An asparagine on a helix of the target, a SnoaL-like domain protein from Mycobacteriaceae, draws hydrogen bonds from three light-chain residues of our starting antibody Fv. All the structures and outcomes here are computed predictions, untested by experiment.

The target: MSTPQDNANTVHRYLEFVAKGQPDEIAALYADDATVEDPVGSEVHIGRQAIRGFYGNLENVQSRTEVKTLRALGHEVAFYWTLSIGGDEGGMTMDIISVMTFNDDGRIKSMKAYWTPENITQR

The starting Fv: VH: EVQLVQSGAEVKKPGSSVKVSCKASGGTFKDVAISWVRQAPGQGLEWMGAIYPTSGFTNYAQKFQGRVTITADESTSTAYMELSSLRSEDTAVYYCARREWLGSYFDYWGQGTLVTVSS VL: NFMLTQPHSVSESPGKTVTISCTRSSGSIGANYVQWYQQRPGSAPTTVIYEDDKRPSGVPDRFSGSIDSSSNSASLTISGLKTEDEADYYCQSLNSILKIIIFGGGTKLTVL

Structure prediction before any mutation:
Amino acid sequence: MSTPQDNANTVHRYLEFVAKGQPDEIAALYADDATVEDPVGSEVHIGRQAIRGFYGNLENVQSRTEVKTLRALGHEVAFYWTLSIGGDEGGMTMDIISVMTFNDDGRIKSMKAYWTPENITQR
Amino acid sequence: EVQLVQSGAEVKKPGSSVKVSCKASGGTFKDVAISWVRQAPGQGLEWMGAIYPTSGFTNYAQKFQGRVTITADESTSTAYMELSSLRSEDTAVYYCARREWLGSYFDYWGQGTLVTVSS
Amino acid sequence: NFMLTQPHSVSESPGKTVTISCTRSSGSIGANYVQWYQQRPGSAPTTVIYEDDKRPSGVPDRFSGSIDSSSNSASLTISGLKTEDEADYYCQSLNSILKIIIFGGGTKLTVL
């Protein structure tokens, strides 16, 4: 059974794949019937195929991810992190709060990302 | 009902700059992105960049990086696009267009502003 | 990023049906919603389809949109063609993470 430590480790692997722009590897972390709502209030992507499609927006895009705070309890991980895309000039940084829930097999069951345009800064 | 009203046509000389305005009425600039899209005579639509007026964040198409500056004034619900170092190939109709920040499409377009660059 | 390719022109007779294609060069067509705009000469574009297959209020139901994963394309279908449908049509996607707008090259529809 997946432990809170296992789930936290999956979040770190997720963020590494995001940084490398590897949507196939990201999608493989999700359950077949998982959901992604990013940001909260937008269309919910249901199922691994739709989720792969969403992350296709990052395909081969190099970025930096940094976890600021992470809490893994029960079957959930909440984390505050930053995503930085682009070079020194003209790039952007997004400050994001995310919550993932996990199945017993350690696959991601749901992901919600909390951010608004106010959380996007230009570097 | 939202309307986007743009400033009038301009005739400019090569090497100069132009600043086109886009005023929203019937709505605010809160929770939207304002894009600028141009269309040269007989050509297709070309996205130049956008601003999120609430945060001031701008994103420019690489082709225009360094020549375009997009700004907004929330108090007057007006966005501006300034294009510098004008050339004859910058002759085009310039549109502003609005997108809700959660949306995927332009729900309102301005009427367009013809900018003619001639020697 | 990806490109959206449209035929340069299409034509069809009044009362008939026309389909305009929009093919994505890389990545899946389903990764981003596709919008369709109509532009008449001398006018600003207006939305006829958003989010692949939805119509804004006031757009007749003879306009429809669809996605074909096998050909990696979106399609705008106009049935019961009218002479007022003669216009340029553009597909568009938003890369929702990079905040980049991509337009297709446009298709001139002639109603003969």
């Amino acid at each position: 059974m997946s432990t809170p430590q296992d789930n936290a480790n999956t979040v770190h692997r997720y963020l590494e794949f995001v940084a490398k722009g590897q949507p196939d590897e990201i999608a493989a972390l999700y359950a077949d019937d998982a959901t992604v709502e990013d940001p909260v209030g937008s269309e919910v992507h249901i199922g691994r195929q739709a989720i792969r499609g969403f992350y296709g927006n990052l395909e081969n895009v190099q970025s930096r991810t940094e976890v600021k705070t992470l809490r893994a309890l029960g079957h959930e991980v909440a984390f505050y992190w930053t995503l930085s895309i682009g070079g020194d000039e003209g790039g952007m940084t997004m400050d994001i709060i995310s919550v993932m829930t996990f199945n017993d097999d350690g696959r991601i069951k749901s992901m919600k990302a909390y951010w608004t345009p106010e959380n996007i800064t230009q570097r | 009902e939202v309307q986007l009203v743009q400033s009038g046509a301009e005739v400019k000389k090569p090497g100069s700059s132009v600043k086109v305005s886009c005023k929203a009425s019937g709505g605010t600039f809160k929770d939207v992105a304002i894009s600028w899209v141009r269309q040269a005579p007989g050509q297709g639509l070309e996205w130049m960049g956008a601003i999120y007026p609430t945060s001031g964040f701008t994103n420019y198409a690489q082709k225009f990086q360094g020549r375009v500056t997009i700004t907004a004034d929330e108090s007057t619900s007006t966005a501006y696009m300034e294009l510098s170092s004008l050339r004859s190939e910058d002759t085009a109709v310039y549109y502003c267009a609005r997108r809700e920040w959660l949306g995927s499409y332009f729900d309102y377009w301005g009427q367009g502003t013809l900018v003619t660059v001639s020697s | 990023n990806f490109m959206l390719t449209q035929p340069h022109s299409v034509s069809e007779s009044p009362g008939k049906t026309v389909t305009i294609s929009c093919t994505r060069s890389s990545g899946s067509i389903g990764a981003n919603y596709v919008q369709w705009y109509q532009q008449r000469p001398g006018s600003a574009p207006t939305t006829v389809i958003y989010e692949d297959d939805k119509r804004p209020s006031g757009v007749p139901d003879r306009f429809s949109g669809s996605i074909d994963s096998s050909s990696n394309s979106a399609s705008l279908t106009i049935s019961g063609l009218k002479t007022e449908d003669e216009a340029d049509y553009y597909c568009q996607s938003l890369n929702s993470i990079l905040k980049i707008i991509i337009f297709g090259g446009g298709t001139k529809l002639t109603v003969l």

Numbering is sequential along each chain, and residues without a heavy-chain or light-chain label are the target's. The asparagine is N57, and its partners are light-chain N32, N95 and S96. The heavy chain covers the loops around P39 and P117.

The first mutant combines heavy-chain S55R with light-chain A31S and I97T. The serine grazes P117 and E118, the alanine rests on G53, and the isoleucine lies against F54, N57 and L58. The predicted verdict is a large loss. No reliable pose emerges, so we cannot read new contacts or blame any one replacement. The starting design remains the template, the best so far, on which the next mutant is built.

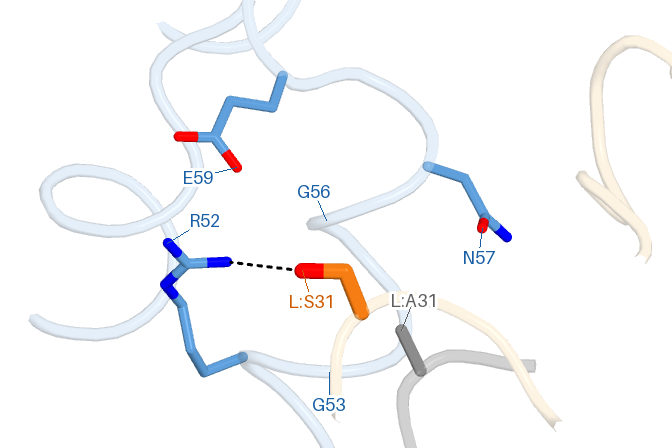
Light-chain A31S is shown with the old side chain in gray, the new one in orange, and target residues including G53 and N57 in blue. Here and below, any dashes link polar atoms that lie close in one sampled model; a bond that most other predictions lack is treated as absent in the text.

Light-chain I97W changes only that CDR-L3 isoleucine on F54, N57 and L58. This mutant goes down as a much improved binder in the prediction, and becomes the template. The tryptophan keeps N57 and L58, gives up F54, and reaches V18, L83 and I85, while light-chain A31 leaves G53. The indole probably gains by covering more hydrophobic surface.

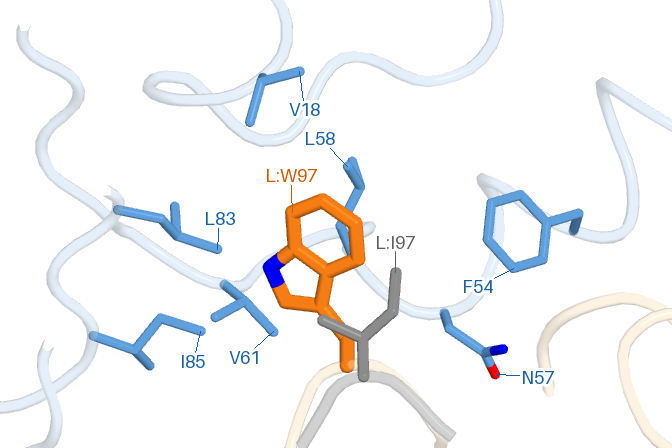
Light-chain I97W is shown among V18, F54, N57, L58, L83 and I85.

Heavy-chain S55V replaces a CDR-H2 serine that now sits against E118. Relative to the template, it is expected to bind worse, and is dropped. The valine touches both P117 and E118, and light-chain A31 returns to G53, so lost contact is not the explanation. Perhaps a branched, nonpolar group is a poor neighbor for the glutamate.

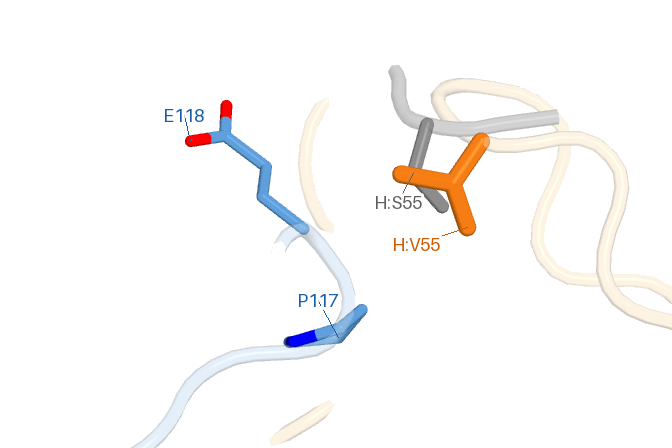
Heavy-chain S55V is shown beside P117 and E118.

Heavy-chain T58A removes a threonine that hydrogen-bonds to Q122 through both backbone and side chain. I would flag it as tighter than the template in the prediction, and it is carried forward. The alanine keeps only the backbone bond, but heavy-chain S55 gains a hydrogen bond to the P117 backbone, and light-chain A31 regains G53. The smaller residue may let CDR-H2 settle more comfortably.

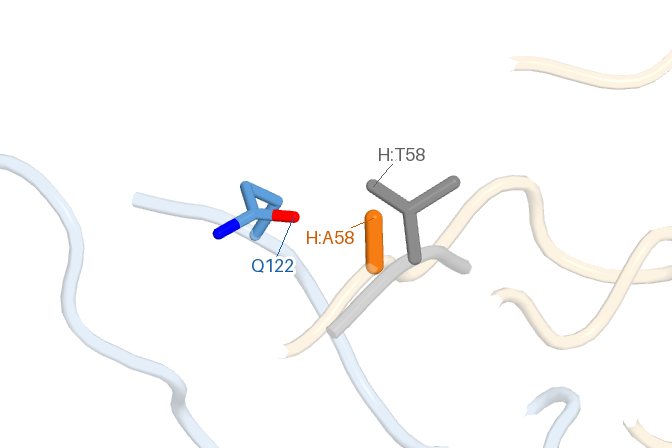
Heavy-chain T58A is shown next to Q122.

Next come light-chain Y33R, W97I and K99L together. The tyrosine leans on E43, the tryptophan spans V18, N57, L58, L83 and I85, and the lysine lies along M92, M94, W115 and I120. The computed verdict is a gain, and all three enter the template.

The arginine forms a salt bridge with E43, the restored isoleucine returns to F54, N57 and L58, and the leucine only brushes W115 and I120. The heavy chain shifts too: its S55 trades the backbone hydrogen bond for packing against P117 and E118, its L102 picks up S42, and its T54 and F57 leave E118 and Q122, respectively. The charge pair is a tempting explanation, since the mutant gains despite undoing a favorable replacement, but its contribution is not isolated.

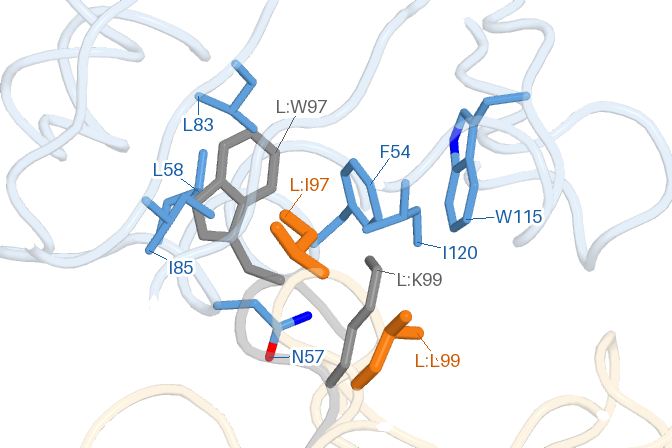
Light-chain W97I and K99L are shown with F54, N57, L58, L83, I85, W115 and I120.

Heavy-chain F29L alters a CDR-H1 residue with no lasting contact with the target. It comes out as an equivalent binder in the prediction, so the template stays. The leucine does not engage the target either, which is probably why little changes.

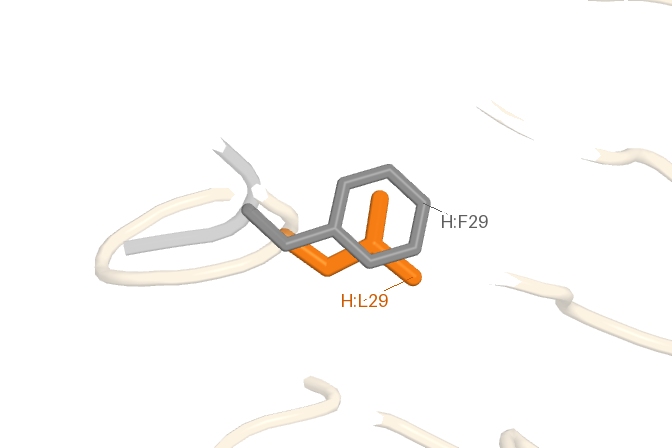
Heavy-chain F29L is shown with no target residue near enough to draw.

Light-chain N32Y replaces the CDR-L1 asparagine that hydrogen-bonds to N57. Relative to the template, predicted binding is worse, and the asparagine stays. The tyrosine finds no stable partner, although heavy-chain F57 regains Q122. Losing the short amide's bond to N57 is the likely cost.

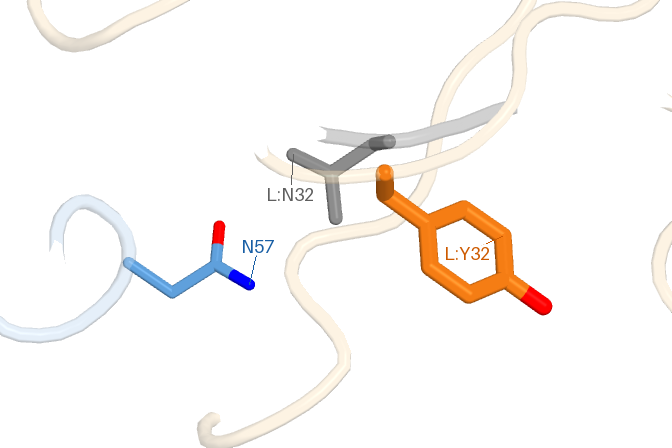
Light-chain N32Y is shown near N57.

Light-chain N32F puts a ring with no hydroxyl in place of the same partner of N57. I would flag this one as looser in the model, and it is not kept. Again the ring makes no persistent contact, and heavy-chain F57 recovers Q122. The agreement between the two aromatics suggests that the trouble lies in giving up the asparagine, more than in tyrosine's hydroxyl.

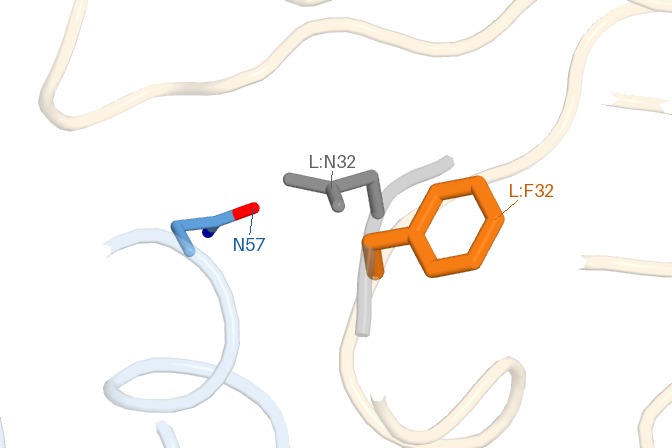
Light-chain N32F is shown near N57.

Heavy-chain A58D arrives with light-chain R33H and L99I. In the template, the alanine now only skims Q122, the arginine pairs with E43, and the leucine grazes W115 and I120. The predicted verdict is a loss, leaving the template unchanged. The aspartate makes backbone and side-chain hydrogen bonds to Q122, the histidine hydrogen-bonds to E43, and the isoleucine meets W115. Elsewhere, light-chain R24 bonds to N57 and heavy-chain L102 leaves S42. The added bonds may not repay the lost salt bridge, though any of the three replacements could be responsible.

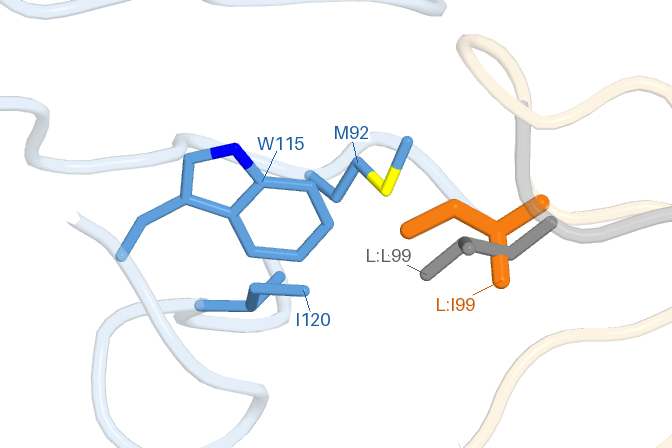
Light-chain L99I is shown with M92, W115 and I120.

Light-chain L98Y changes the CDR-L3 leucine nestled against V61 and I85. It goes down as a severely impaired binder in the prediction, and is discarded. The tyrosine touches the same two residues, so the contacts do not explain the drop. Possibly this aliphatic patch accommodates a long, flat ring poorly.

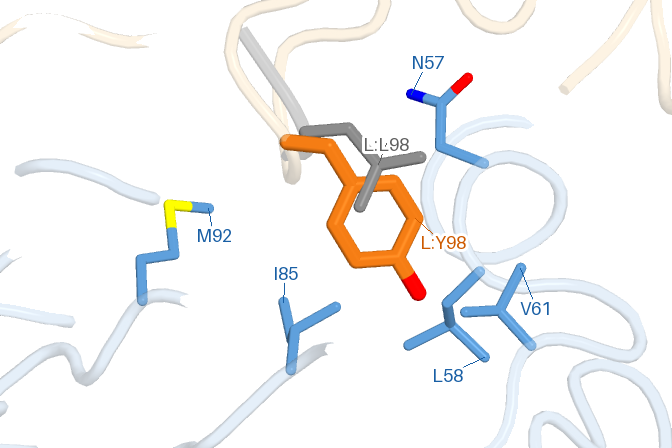
Light-chain L98Y is shown among N57, L58, V61, I85 and M92.

Another mutant joins heavy-chain Y52I and A58T to light-chain S96I. The tyrosine rests on P117, the alanine skims Q122, and the serine now just brushes F54 and N57. Relative to the template, it is expected to bind far worse, and none of it is kept. Each isoleucine retains its predecessor's neighbors, and the threonine restores both bonds to Q122. Among other shifts, heavy-chain S55 loses P117 and heavy-chain L102 loses S42. Aromatic rings pack well against proline, so the tyrosine may be missed, but this mutant also reverses the earlier favorable change to alanine.

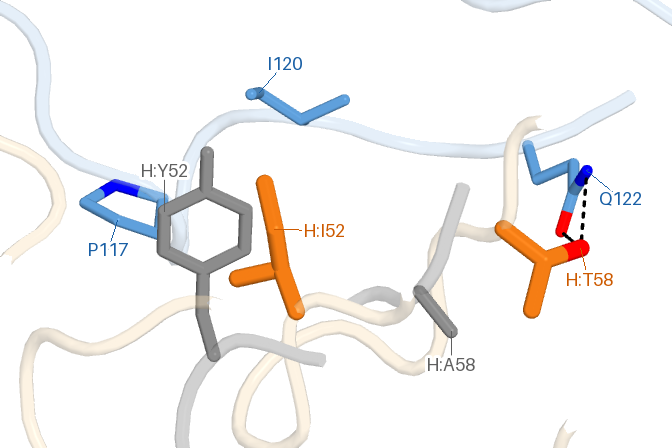
Heavy-chain Y52I and A58T are shown with P117, I120 and Q122.

Heavy-chain Y52I is then combined with heavy-chain S55N and light-chain L98F. The tyrosine sits on P117, the serine on P117 and E118, and the leucine on V61 and I85. I would flag the combination as far looser in the model, so the template holds. The isoleucine still touches P117, the asparagine bonds to that proline's backbone and lies against E118, and the phenylalanine adds L58, while heavy-chain L102 loses G41. Little in those contacts predicts such a fall. Both removing the ring at heavy-chain 52 and adding one at light-chain 98 echo earlier large losses, and we cannot separate them here.

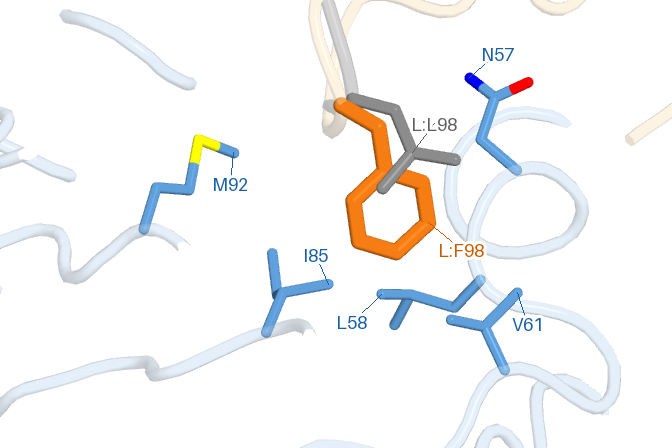
Light-chain L98F is shown among N57, L58, V61, I85 and M92.

Light-chain L99G strips away the side chain that lightly touches W115 and I120. The computed verdict is a large loss, and the leucine stays. The glycine has no consistent contact, and CDR-H2 rearranges against P117, E118 and Q122. So slight a contact hardly accounts for the result. I suspect glycine loosens CDR-L3, which must hold light-chain I97 and L98 in place.

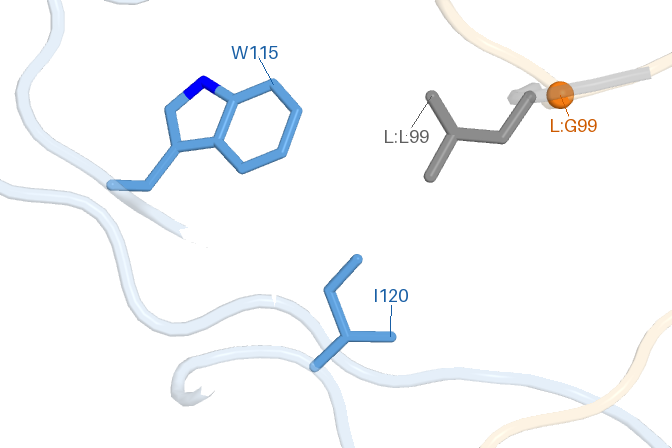
Light-chain L99G is shown beside W115 and I120.

Light-chain L98K puts a charge where the leucine meets V61 and I85. It comes out as a badly impaired binder in the prediction, and is set aside. The lysine only grazes N57, V61 and M92 and loses I85, while heavy-chain S55 and L102 slip off P117 and S42, respectively. A hydrophobic patch presumably offers nothing to offset burying an amino group.

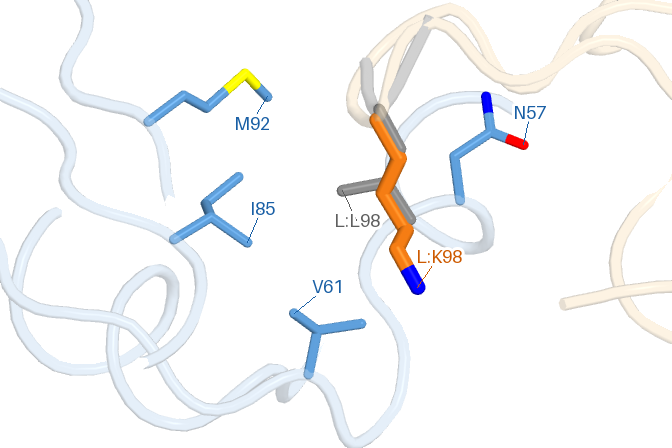
Light-chain L98K is shown with N57, V61, I85 and M92.

The best design overall is therefore the fifth mutant, which differs from the start by heavy-chain T58A and light-chain Y33R and K99L. Its interface is modelled with confidence, and it is predicted to bind far better than the starting Fv.

Its sequence: VH: EVQLVQSGAEVKKPGSSVKVSCKASGGTFKDVAISWVRQAPGQGLEWMGAIYPTSGFANYAQKFQGRVTITADESTSTAYMELSSLRSEDTAVYYCARREWLGSYFDYWGQGTLVTVSS VL: NFMLTQPHSVSESPGKTVTISCTRSSGSIGANRVQWYQQRPGSAPTTVIYEDDKRPSGVPDRFSGSIDSSSNSASLTISGLKTEDEADYYCQSLNSILLIIIFGGGTKLTVL

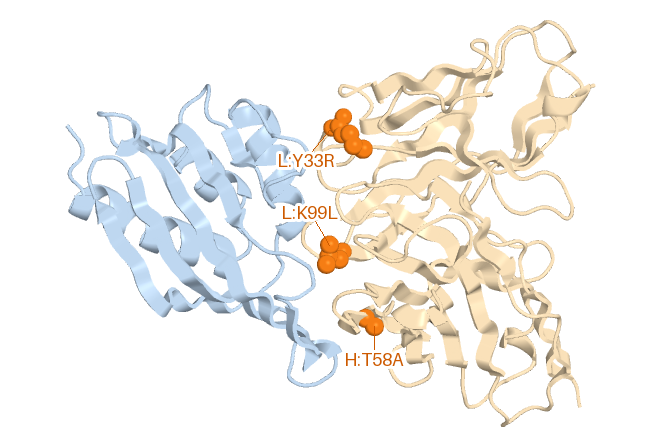
The final complex is shown with the target in pale blue, the binder in pale orange, and the side chains that differ from the start as orange spheres.

The predictions favor a hydrophobic CDR-L3 flanked by specific polar partners. Light-chain 98 wants leucine against V61 and I85. Light-chain 97 takes isoleucine on F54, N57 and L58, or tryptophan reaching toward V18 and L83. Tryptophan does far better in the direct comparison, but is untested alongside light-chain R33 and L99. N57 is served by asparagines at light-chain 32 and 95, and E43 appears to suit arginine at light-chain 33, though that evidence comes only from combined replacements.

On the other side, heavy-chain Y52 covers P117, and the predictions prefer serine to valine at heavy-chain 55 and alanine to threonine at heavy-chain 58. Heavy-chain F57 lies on M92 and I120, heavy-chain W101 on P39 and W115 through P117, and heavy-chain L102 on G41 and S42, although none of these three is varied.

The changes to avoid, by these predictions, are aromatics at light-chain 32, tyrosine or lysine at light-chain 98, and glycine at light-chain 99. Phenylalanine at light-chain 98 and isoleucine at heavy-chain 52 are suspect too, but appear only in combinations.